Researcher: How does the starting nanobody sit on its target, a winged helix-turn-helix domain-containing protein from Thermoleophilia?

Target: MEAATTGQGERLRAGELEVRPDEFLAVAAGERLELTARELELLTALLRRAGRIVSREELHVSVWGAPYRKSDRSVDVYVGKLRQKLEDALPGRRFIHTHFGFGYRLQAEFRP

Starting design: QWQLVESGGGLVQAGGSLRLSCTASGFTVRAEDMGWYRQTAGNEREWVAFIFSGGSPTYADSVKGRFTISRDNAKNTVYLQMNSLKPEDTAVYYCAASDYRGNKDYAYWGQGTPVTVSS

Structure prediction before any mutation:
């Protein structure tokens, strides 16, 4: 039937947000979201684990390909960059939620 | 300066209930993601329950079906209703809030409220 639907690992969604990793494309409410390669990789890692708390260690290995050290702020810096771009594109939504001491969770929520 | 004050802890027998409160000042609880955590001596803090700014709750597996997180925006307070308590729920319970608008993974913590569940 729908060959495009069998590639769900290639189309990741949460609310109005969609990422197509193989195309290096992120879309917010039908419009292209301009992300750097690193930002797209981080967003992809979070979307593949949507609804789960994902540790900084897991995100760092997944995105930077190297072990995480407690003094490393790369994950936090890029989460901040992603949050800002997502808020600019979808101001009525929140996506990346902090669980202090545990990591980050991607879940589309309406802004109150 | 954000502040959080936990209350409602105490001694309770197994099978009993307690309601913890977390009252915020310096920010509006409606605007932030809020959570409850707990810690026993010599161990790391454990996440217990979380309420998203949009109002959706989520729970650690160990407390699902027994604990309920809720929010009273008029009182600027988040609650943790703890039912069917077990001795393993004994811990100091902490409320935390995240500044969602900031770029940092930055939590504001209360002082903690101790809960002891006796058999």
């Amino acid at each position: 039937m729908e060959a495009a639907t069998t590639g769900q690992g290639e189309r990741l969604r949460a609310g109005e947000l969609e990422v197509r990793p193989d195309e290096f494309l992120a879309v917010a409410a039908g419009e292209r979201l301009e992300l750097t390669a690193r930002e797209l990789e981080l967003l992809t890692a979070l979307l593949r684990r949507a609804g789960r708390i994902v540790s900084r260690e897991e995100l760092h290995v997944s995105v930077w390909g190297a072990p995480y050290r407690k003094s490393d702020r790369s994950v936090d810096v890029y989460v901040g960059k992603l949050r800002q771009k997502l808020e600019d594109a979808l101001p009525g939504r929140r996506f990346i939620h902090t669980h202090f001491g545990f990591g980050y969770r991607l879940q589309a929520e309406f802004r109150p | 300066q954000w502040q959080l004050v936990e209350s409602g802890g105490g001694l309770v027998q197994a099978g009993g209930s307690l309601r913890l409160s977390c009252t915020a000042s310096g920010f509006t609880v409606r605007a932030e993601d809020m959570g409850w955590y707990r810690q026993t001596a010599g161990n790391e803090r454990e996440w217990v329950a979380f309420i998203f700014s949009g109002g959706s709750p989520t729970y650690a597996d160990s407390v699902k079906g027994r604990f309920t997180i809720s929010r009273d925006n008029a009182k600027n307070t988040v609650y943790l209703q703890m039912n069917s308590l077990k001795p393993e729920d004994t811990a100091v319970y902490y409320c935390a809030a995240s500044d969602y608008r900031g770029n940092k993974d930055y939590a504001y913590w209360g002082q903690g409220t101790p809960v002891t569940v006796s058999s």

Modeller: With each chain numbered sequentially, binder CDR1 meets target Arg94 and His97, and CDR2 lies against target strand residues including His97, His99 and Arg105. CDR3 reaches target Arg94, Thr98 and Phe100, while the binder's framework covers target Ile53, Phe100 and Phe102. Every structure and binding verdict here comes from computation, not experiment. Each step is compared with the baseline, the best design so far.

Researcher: What does Glu32→Arg do in the binder's CDR1?

Modeller: Glu32 has no steady partner, yet predicted affinity decreases. The variant cannot be placed reliably, but repulsion from nearby target Arg94 is a plausible cause.

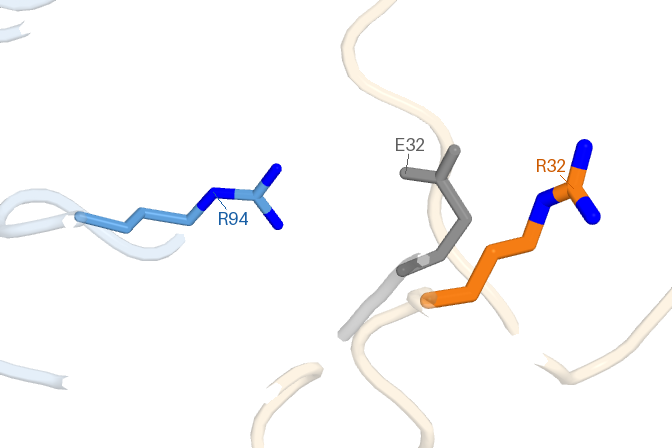
Glu32→Arg near target Arg94, with the old side chain gray, the new one orange and target residues blue. The close-ups each come from a single predicted structure, whose polar contacts are dashed; the discussion ignores those that don't recur across predictions.

Researcher: And Phe52→His, in CDR2?

Modeller: Phe52 rests against target His97, Arg105, Gln107 and Glu109. With histidine, the design is far less likely to bind, by the model. No dependable pose emerges; the smaller, more polar ring may fill this site poorly.

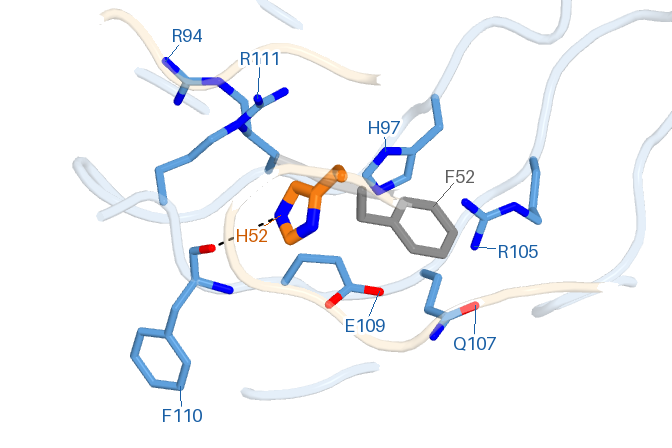
Phe52→His among target His97, Arg105, Gln107 and Glu109.

Researcher: What about Gly54→Leu/Asp105→Ala?

Modeller: Gly54 in CDR2 grazes target Phe110. Asp105 in CDR3 forms a salt bridge with target Arg56, touches Thr98 and lies near Asp76. Predicted affinity decreases, and the pose is uncertain. Either added bulk or the missing charge could be responsible.

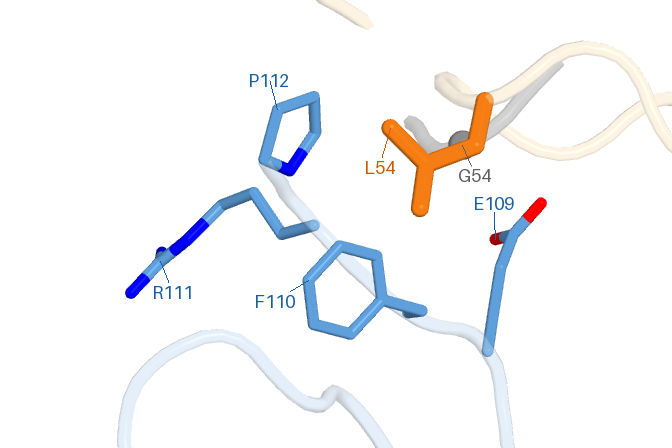
Gly54→Leu beside target Glu109, Phe110, Arg111 and Pro112.

Researcher: How does Ser56→Tyr/Tyr100→Ile fare?

Modeller: Ser56 in CDR2 hydrogen-bonds to target Glu109, while Tyr100 in CDR3 contacts target Arg94 and bonds to the Phe95 backbone. Predicted affinity decreases sharply, leaving no trustworthy pose. Both bonds may be lost, but I cannot separate the two effects.

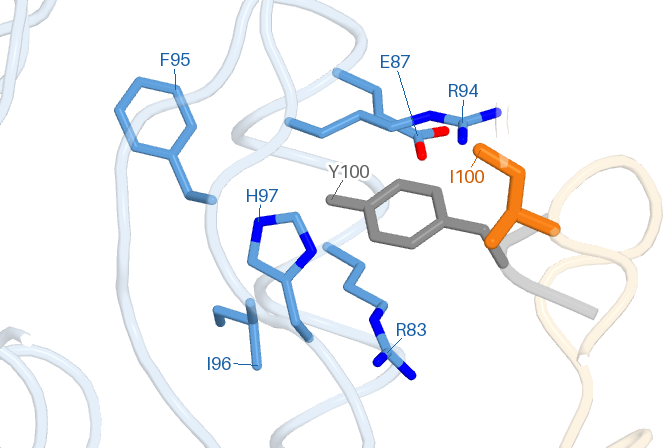
Tyr100→Ile, overlaid on the earlier design's pose, near target Arg94 and Phe95.

Researcher: What happens with Phe52→Thr?

Modeller: This replaces the ring lying against target His97 and Arg105. By the model, binding becomes much less likely. The placement is unresolved, but threonine is probably too short to span that surface.

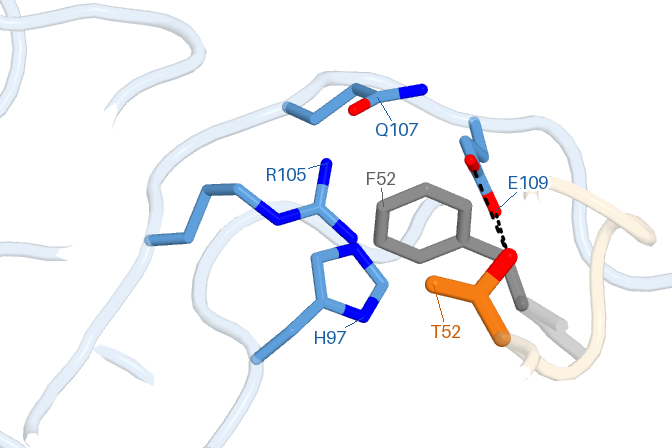
Phe52→Thr with target His97, Arg105, Gln107 and Glu109.

Researcher: And Ser53→Glu/Ser56→Thr, both in CDR2?

Modeller: Ser53 hydrogen-bonds to target Arg94 and touches Pro112; Ser56 bonds to target Glu109. There is a large decrease in predicted affinity. Without a reliable structure, I can only suggest crowding, or repulsion between the new glutamate and target Glu109.

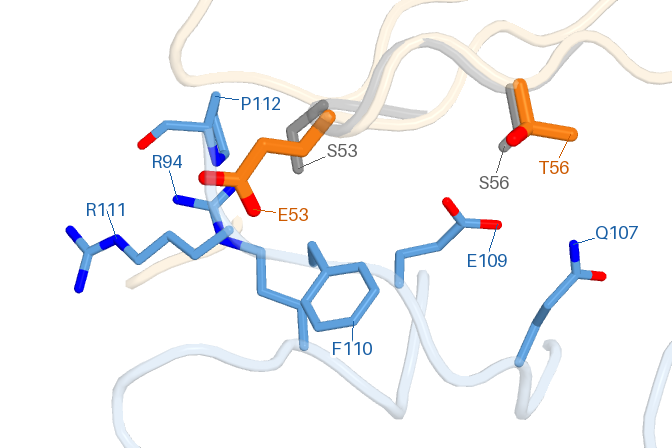
Ser53→Glu/Ser56→Thr, overlaid on the earlier design's pose, near target Arg94, Glu109 and Pro112.

Researcher: What does Asn103→Ser do in CDR3?

Modeller: Asn103 lies against target Gly80. Predicted affinity is about the same, so the starting design remains the baseline. Serine makes no lasting contact, suggesting that this touch contributes little.

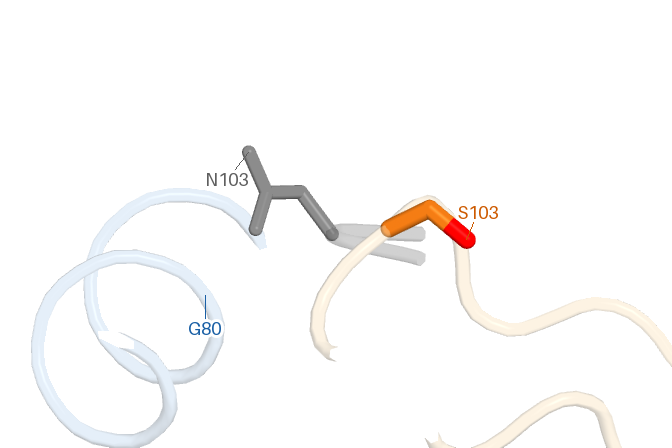
Asn103→Ser near target Gly80.

Researcher: How about Phe52→Met/Tyr100→Phe?

Modeller: These alter the ring against target His97 and Arg105, and the tyrosine bonded to target Phe95's backbone. The pair is less likely to bind, by the model, and has no clear pose. Losing either the ring at 52 or the hydroxyl at 100 could matter.

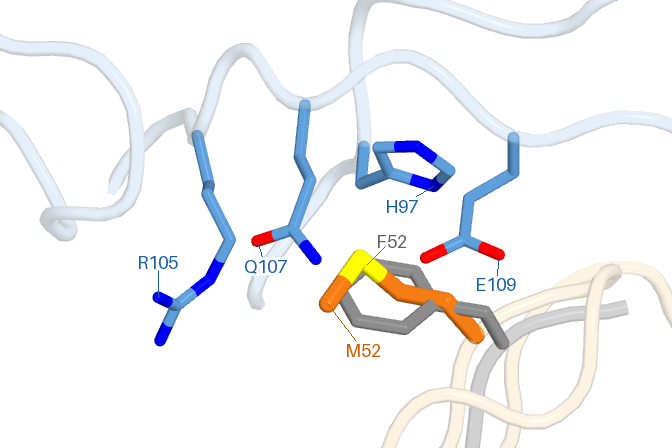
Phe52→Met among target His97, Arg105, Gln107 and Glu109.

Researcher: And Phe52→Tyr/Thr58→Leu?

Modeller: Phe52 covers the patch around target His97, while Thr58, also in CDR2, only brushes target Arg105. Predicted affinity increases, and this becomes the baseline. Tyr52 keeps most of the packing and hydrogen-bonds to target His99 and Arg105; Leu58 nestles against target Ile53 and Arg105. Binder Glu32 gains a salt bridge to target Arg94 and binder Tyr37 bonds to target Phe100's backbone, though binder Ser53 loses contacts. The hydroxyl, the added hydrophobic packing or both may help.

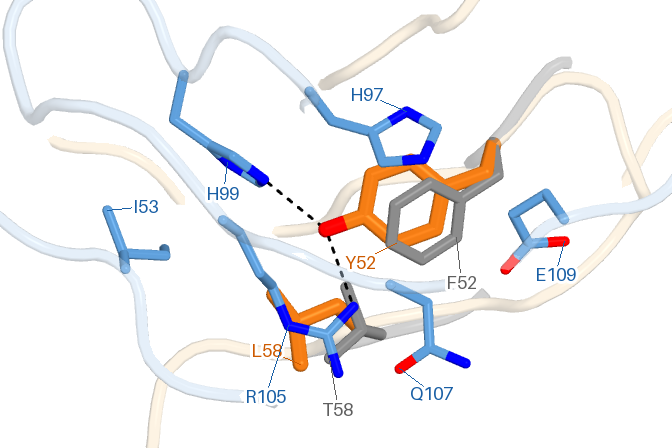
Phe52→Tyr/Thr58→Leu with target Ile53, His97, His99 and Arg105.

Researcher: From there, what does Glu32→Trp do?

Modeller: Glu32 now pairs with target Arg94. Replacing it makes binding less likely, by the model. Tryptophan finds no stable partner, so the salt bridge seems to be lost without compensation.

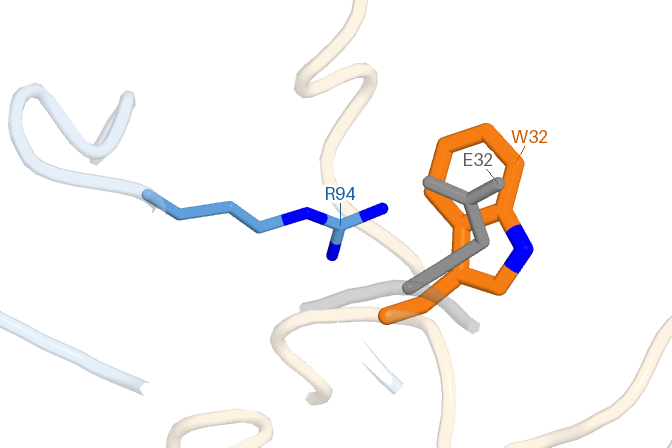
Glu32→Trp near target Arg94.

Researcher: What about Glu32→Lys/Lys104→Arg?

Modeller: Glu32 has that same bridge, and Lys104 in CDR3 lies against the like-charged target Arg73. Predicted affinity decreases. Lys32 makes no steady contact. Arg104 bridges to target Asp76 and gains hydrogen bonds, but sits near target Arg56 and Arg73. Losing the acid at binder position 32 would fit the other variants there, although repulsion at 104 may contribute.

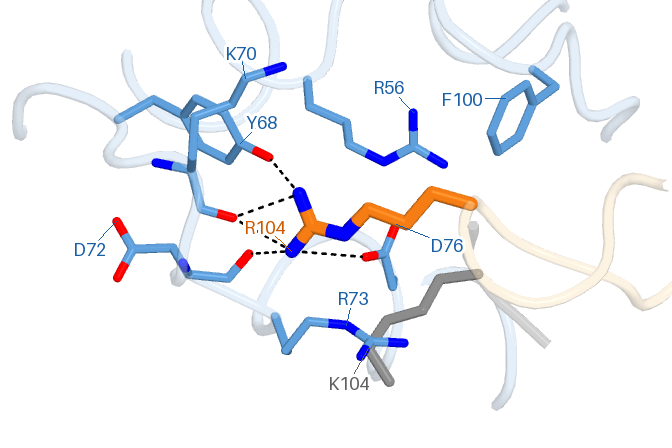
Lys104→Arg among target Arg56, Tyr68, Arg73 and Asp76.

Researcher: And Tyr100→Lys?

Modeller: In this baseline, Tyr100 contacts target Arg83, Arg94 and Ile96, and bonds to the target backbone. Predicted affinity holds roughly level, and the change is not kept. Lysine still lies against both arginines despite its charge, while binder Asp33 gains a bridge to target Arg94. Such adjustments may offset the lost bonds.

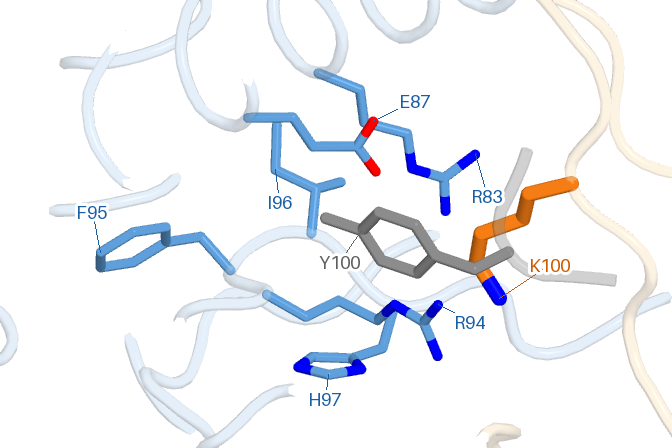
Tyr100→Lys near target Arg83, Arg94 and Ile96.

Researcher: What does Ala31→Glu do in CDR1?

Modeller: Ala31 hydrogen-bonds through its backbone to target Arg94. The variant is more likely to bind, by the model, and becomes the baseline. Glu31 keeps that bond without adding a salt bridge. An acid may suit this arginine-rich region, but the contacts do not explain the gain.

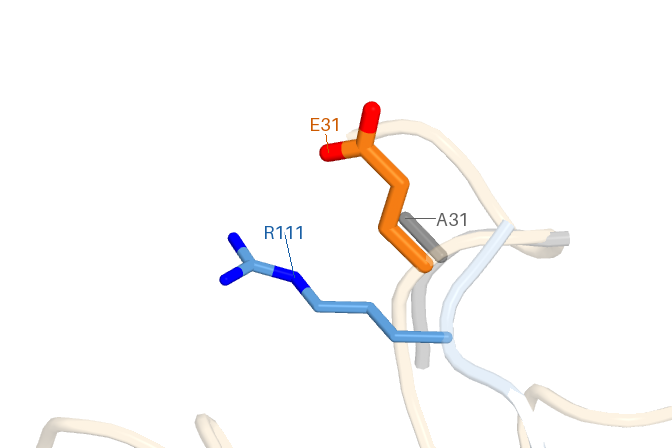
Ala31→Glu near target Arg111.

Researcher: How does Ser53→Arg/Tyr106→Glu compare?

Modeller: Ser53 touches target Pro112 here, and Tyr106 in CDR3 skims target Phe100. Predicted affinity decreases. Arg53 bridges to target Glu109 but approaches the positive Arg94, while Glu106 remains marginal. Binder Arg30, Asp33 and Tyr52 all lose some packing, so the bulky arginine may unsettle its neighbours, though neither change is isolated.

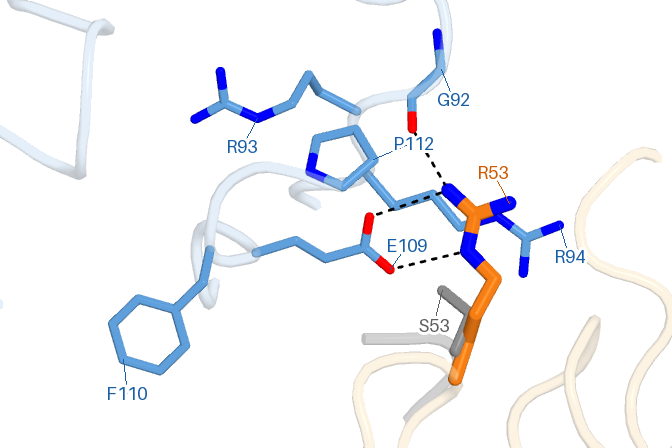
Ser53→Arg with target Gly92, Arg94 and Glu109.

Researcher: And Asp33→Tyr, in CDR1?

Modeller: Asp33 sits against target His97 and hydrogen-bonds to it. By the model, this variant is far less likely to bind. It has no convincing pose; the large ring probably cannot fit where the short acid does.

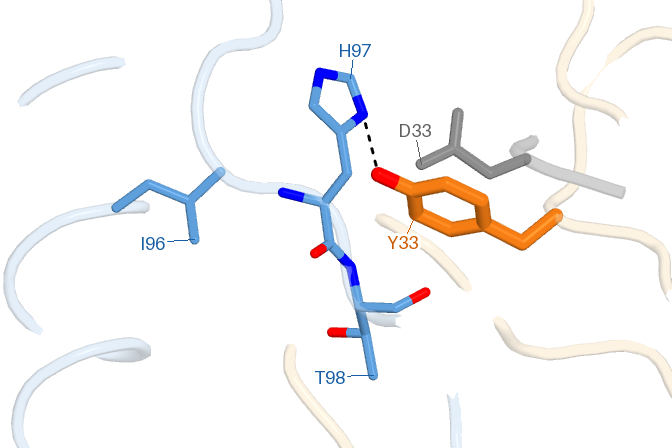
Asp33→Tyr beside target Ile96, His97 and Thr98.

Researcher: What about Ser98→Ile, in CDR3?

Modeller: Ser98 just reaches target Thr98. Predicted affinity increases, so the change joins the baseline. Ile98 only grazes target Thr98 and Phe100. Elsewhere, binder Glu31 and Glu32 engage target Arg111 and binder Asp33 bridges to target Arg94, while CDR3 loses some polar contacts. The benefit may come indirectly, from a shift in seating.

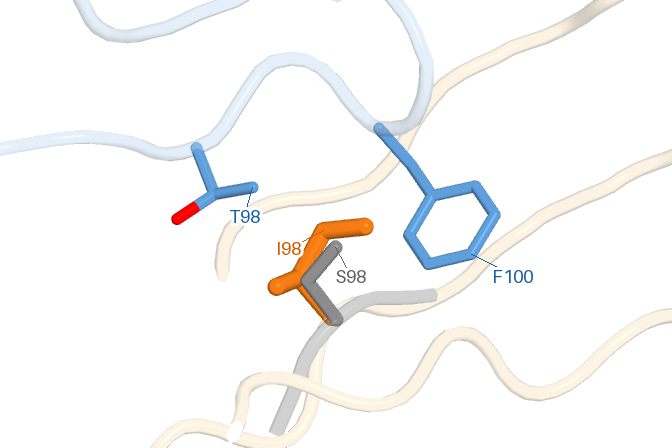
Ser98→Ile near target Thr98 and Phe100.

Researcher: What happens with Pro57→Thr?

Modeller: Pro57 in CDR2 has no regular target contact. The design is about as likely to bind, by the model, and the baseline stays. Threonine also finds no partner, which probably explains the indifference.

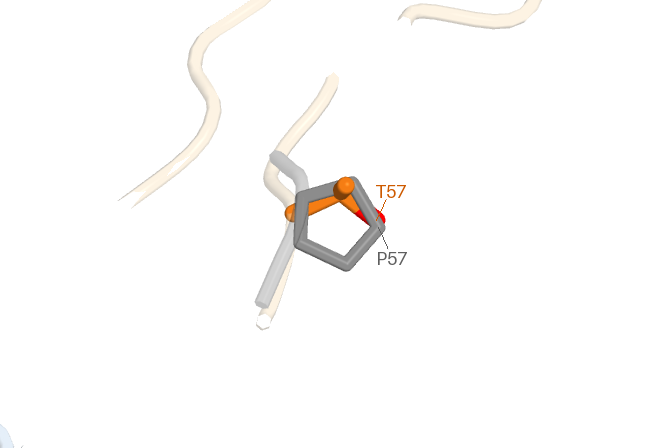
Pro57→Thr, with no target residue close enough to draw.

Researcher: And Arg30→Ile?

Modeller: Arg30 in CDR1 leans on target Pro112. Predicted affinity is essentially unchanged, and arginine is retained. Isoleucine scarcely reaches that proline, suggesting the contact is dispensable.

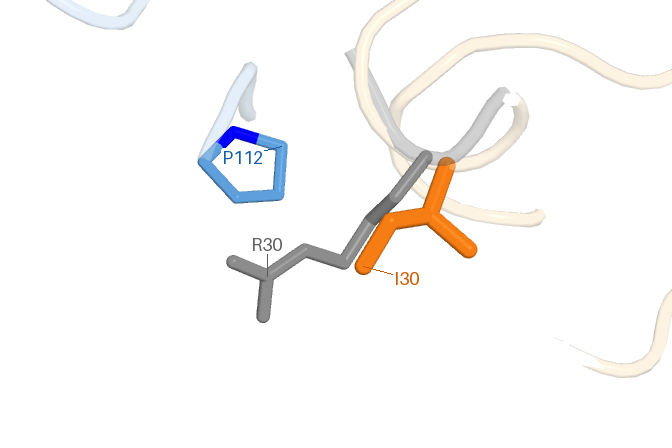
Arg30→Ile beside target Pro112.

Researcher: Which design ranks highest overall?

Modeller: The one carrying Ala31→Glu/Phe52→Tyr/Thr58→Leu/Ser98→Ile. By the model, it is far more likely to bind than the start, and its interface is confidently predicted.

Final design: QWQLVESGGGLVQAGGSLRLSCTASGFTVREEDMGWYRQTAGNEREWVAFIYSGGSPLYADSVKGRFTISRDNAKNTVYLQMNSLKPEDTAVYYCAAIDYRGNKDYAYWGQGTPVTVSS

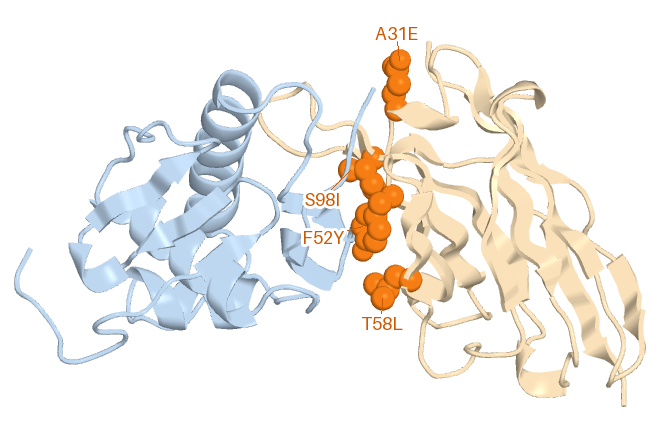
The whole final complex, with the target pale blue, the binder pale orange and side chains that differ from the start as orange spheres.

Researcher: So what does this target want from a binder?

Modeller: The predictions favor a large aromatic at binder position 52, against target His97 and Arg105, with tyrosine plus Leu58 the best combination seen. They favor acids at binder positions 31 to 33, facing target Arg94, His97 and Arg111, and isoleucine at 98, whose role is less clear.

Small binder residues at 53, 54 and 56 hydrogen-bond to target Glu109 and Phe110, and binder Asp105 ends up paired with target Arg83. These seem worth keeping, although they are only changed in pairs. Binder Tyr37, Trp47, Phe50, Ala107 and Trp109 cover target Ile53, His99, Phe100 and Phe102, but no step tests them.

Binder positions 30, 57 and 103 tolerate the substitutions tried, and 100 accepts lysine. The predictions argue against histidine or threonine at 52, a bulky ring at 33, giving up the acid at 32 and, less certainly, enlarging the small CDR2 residues.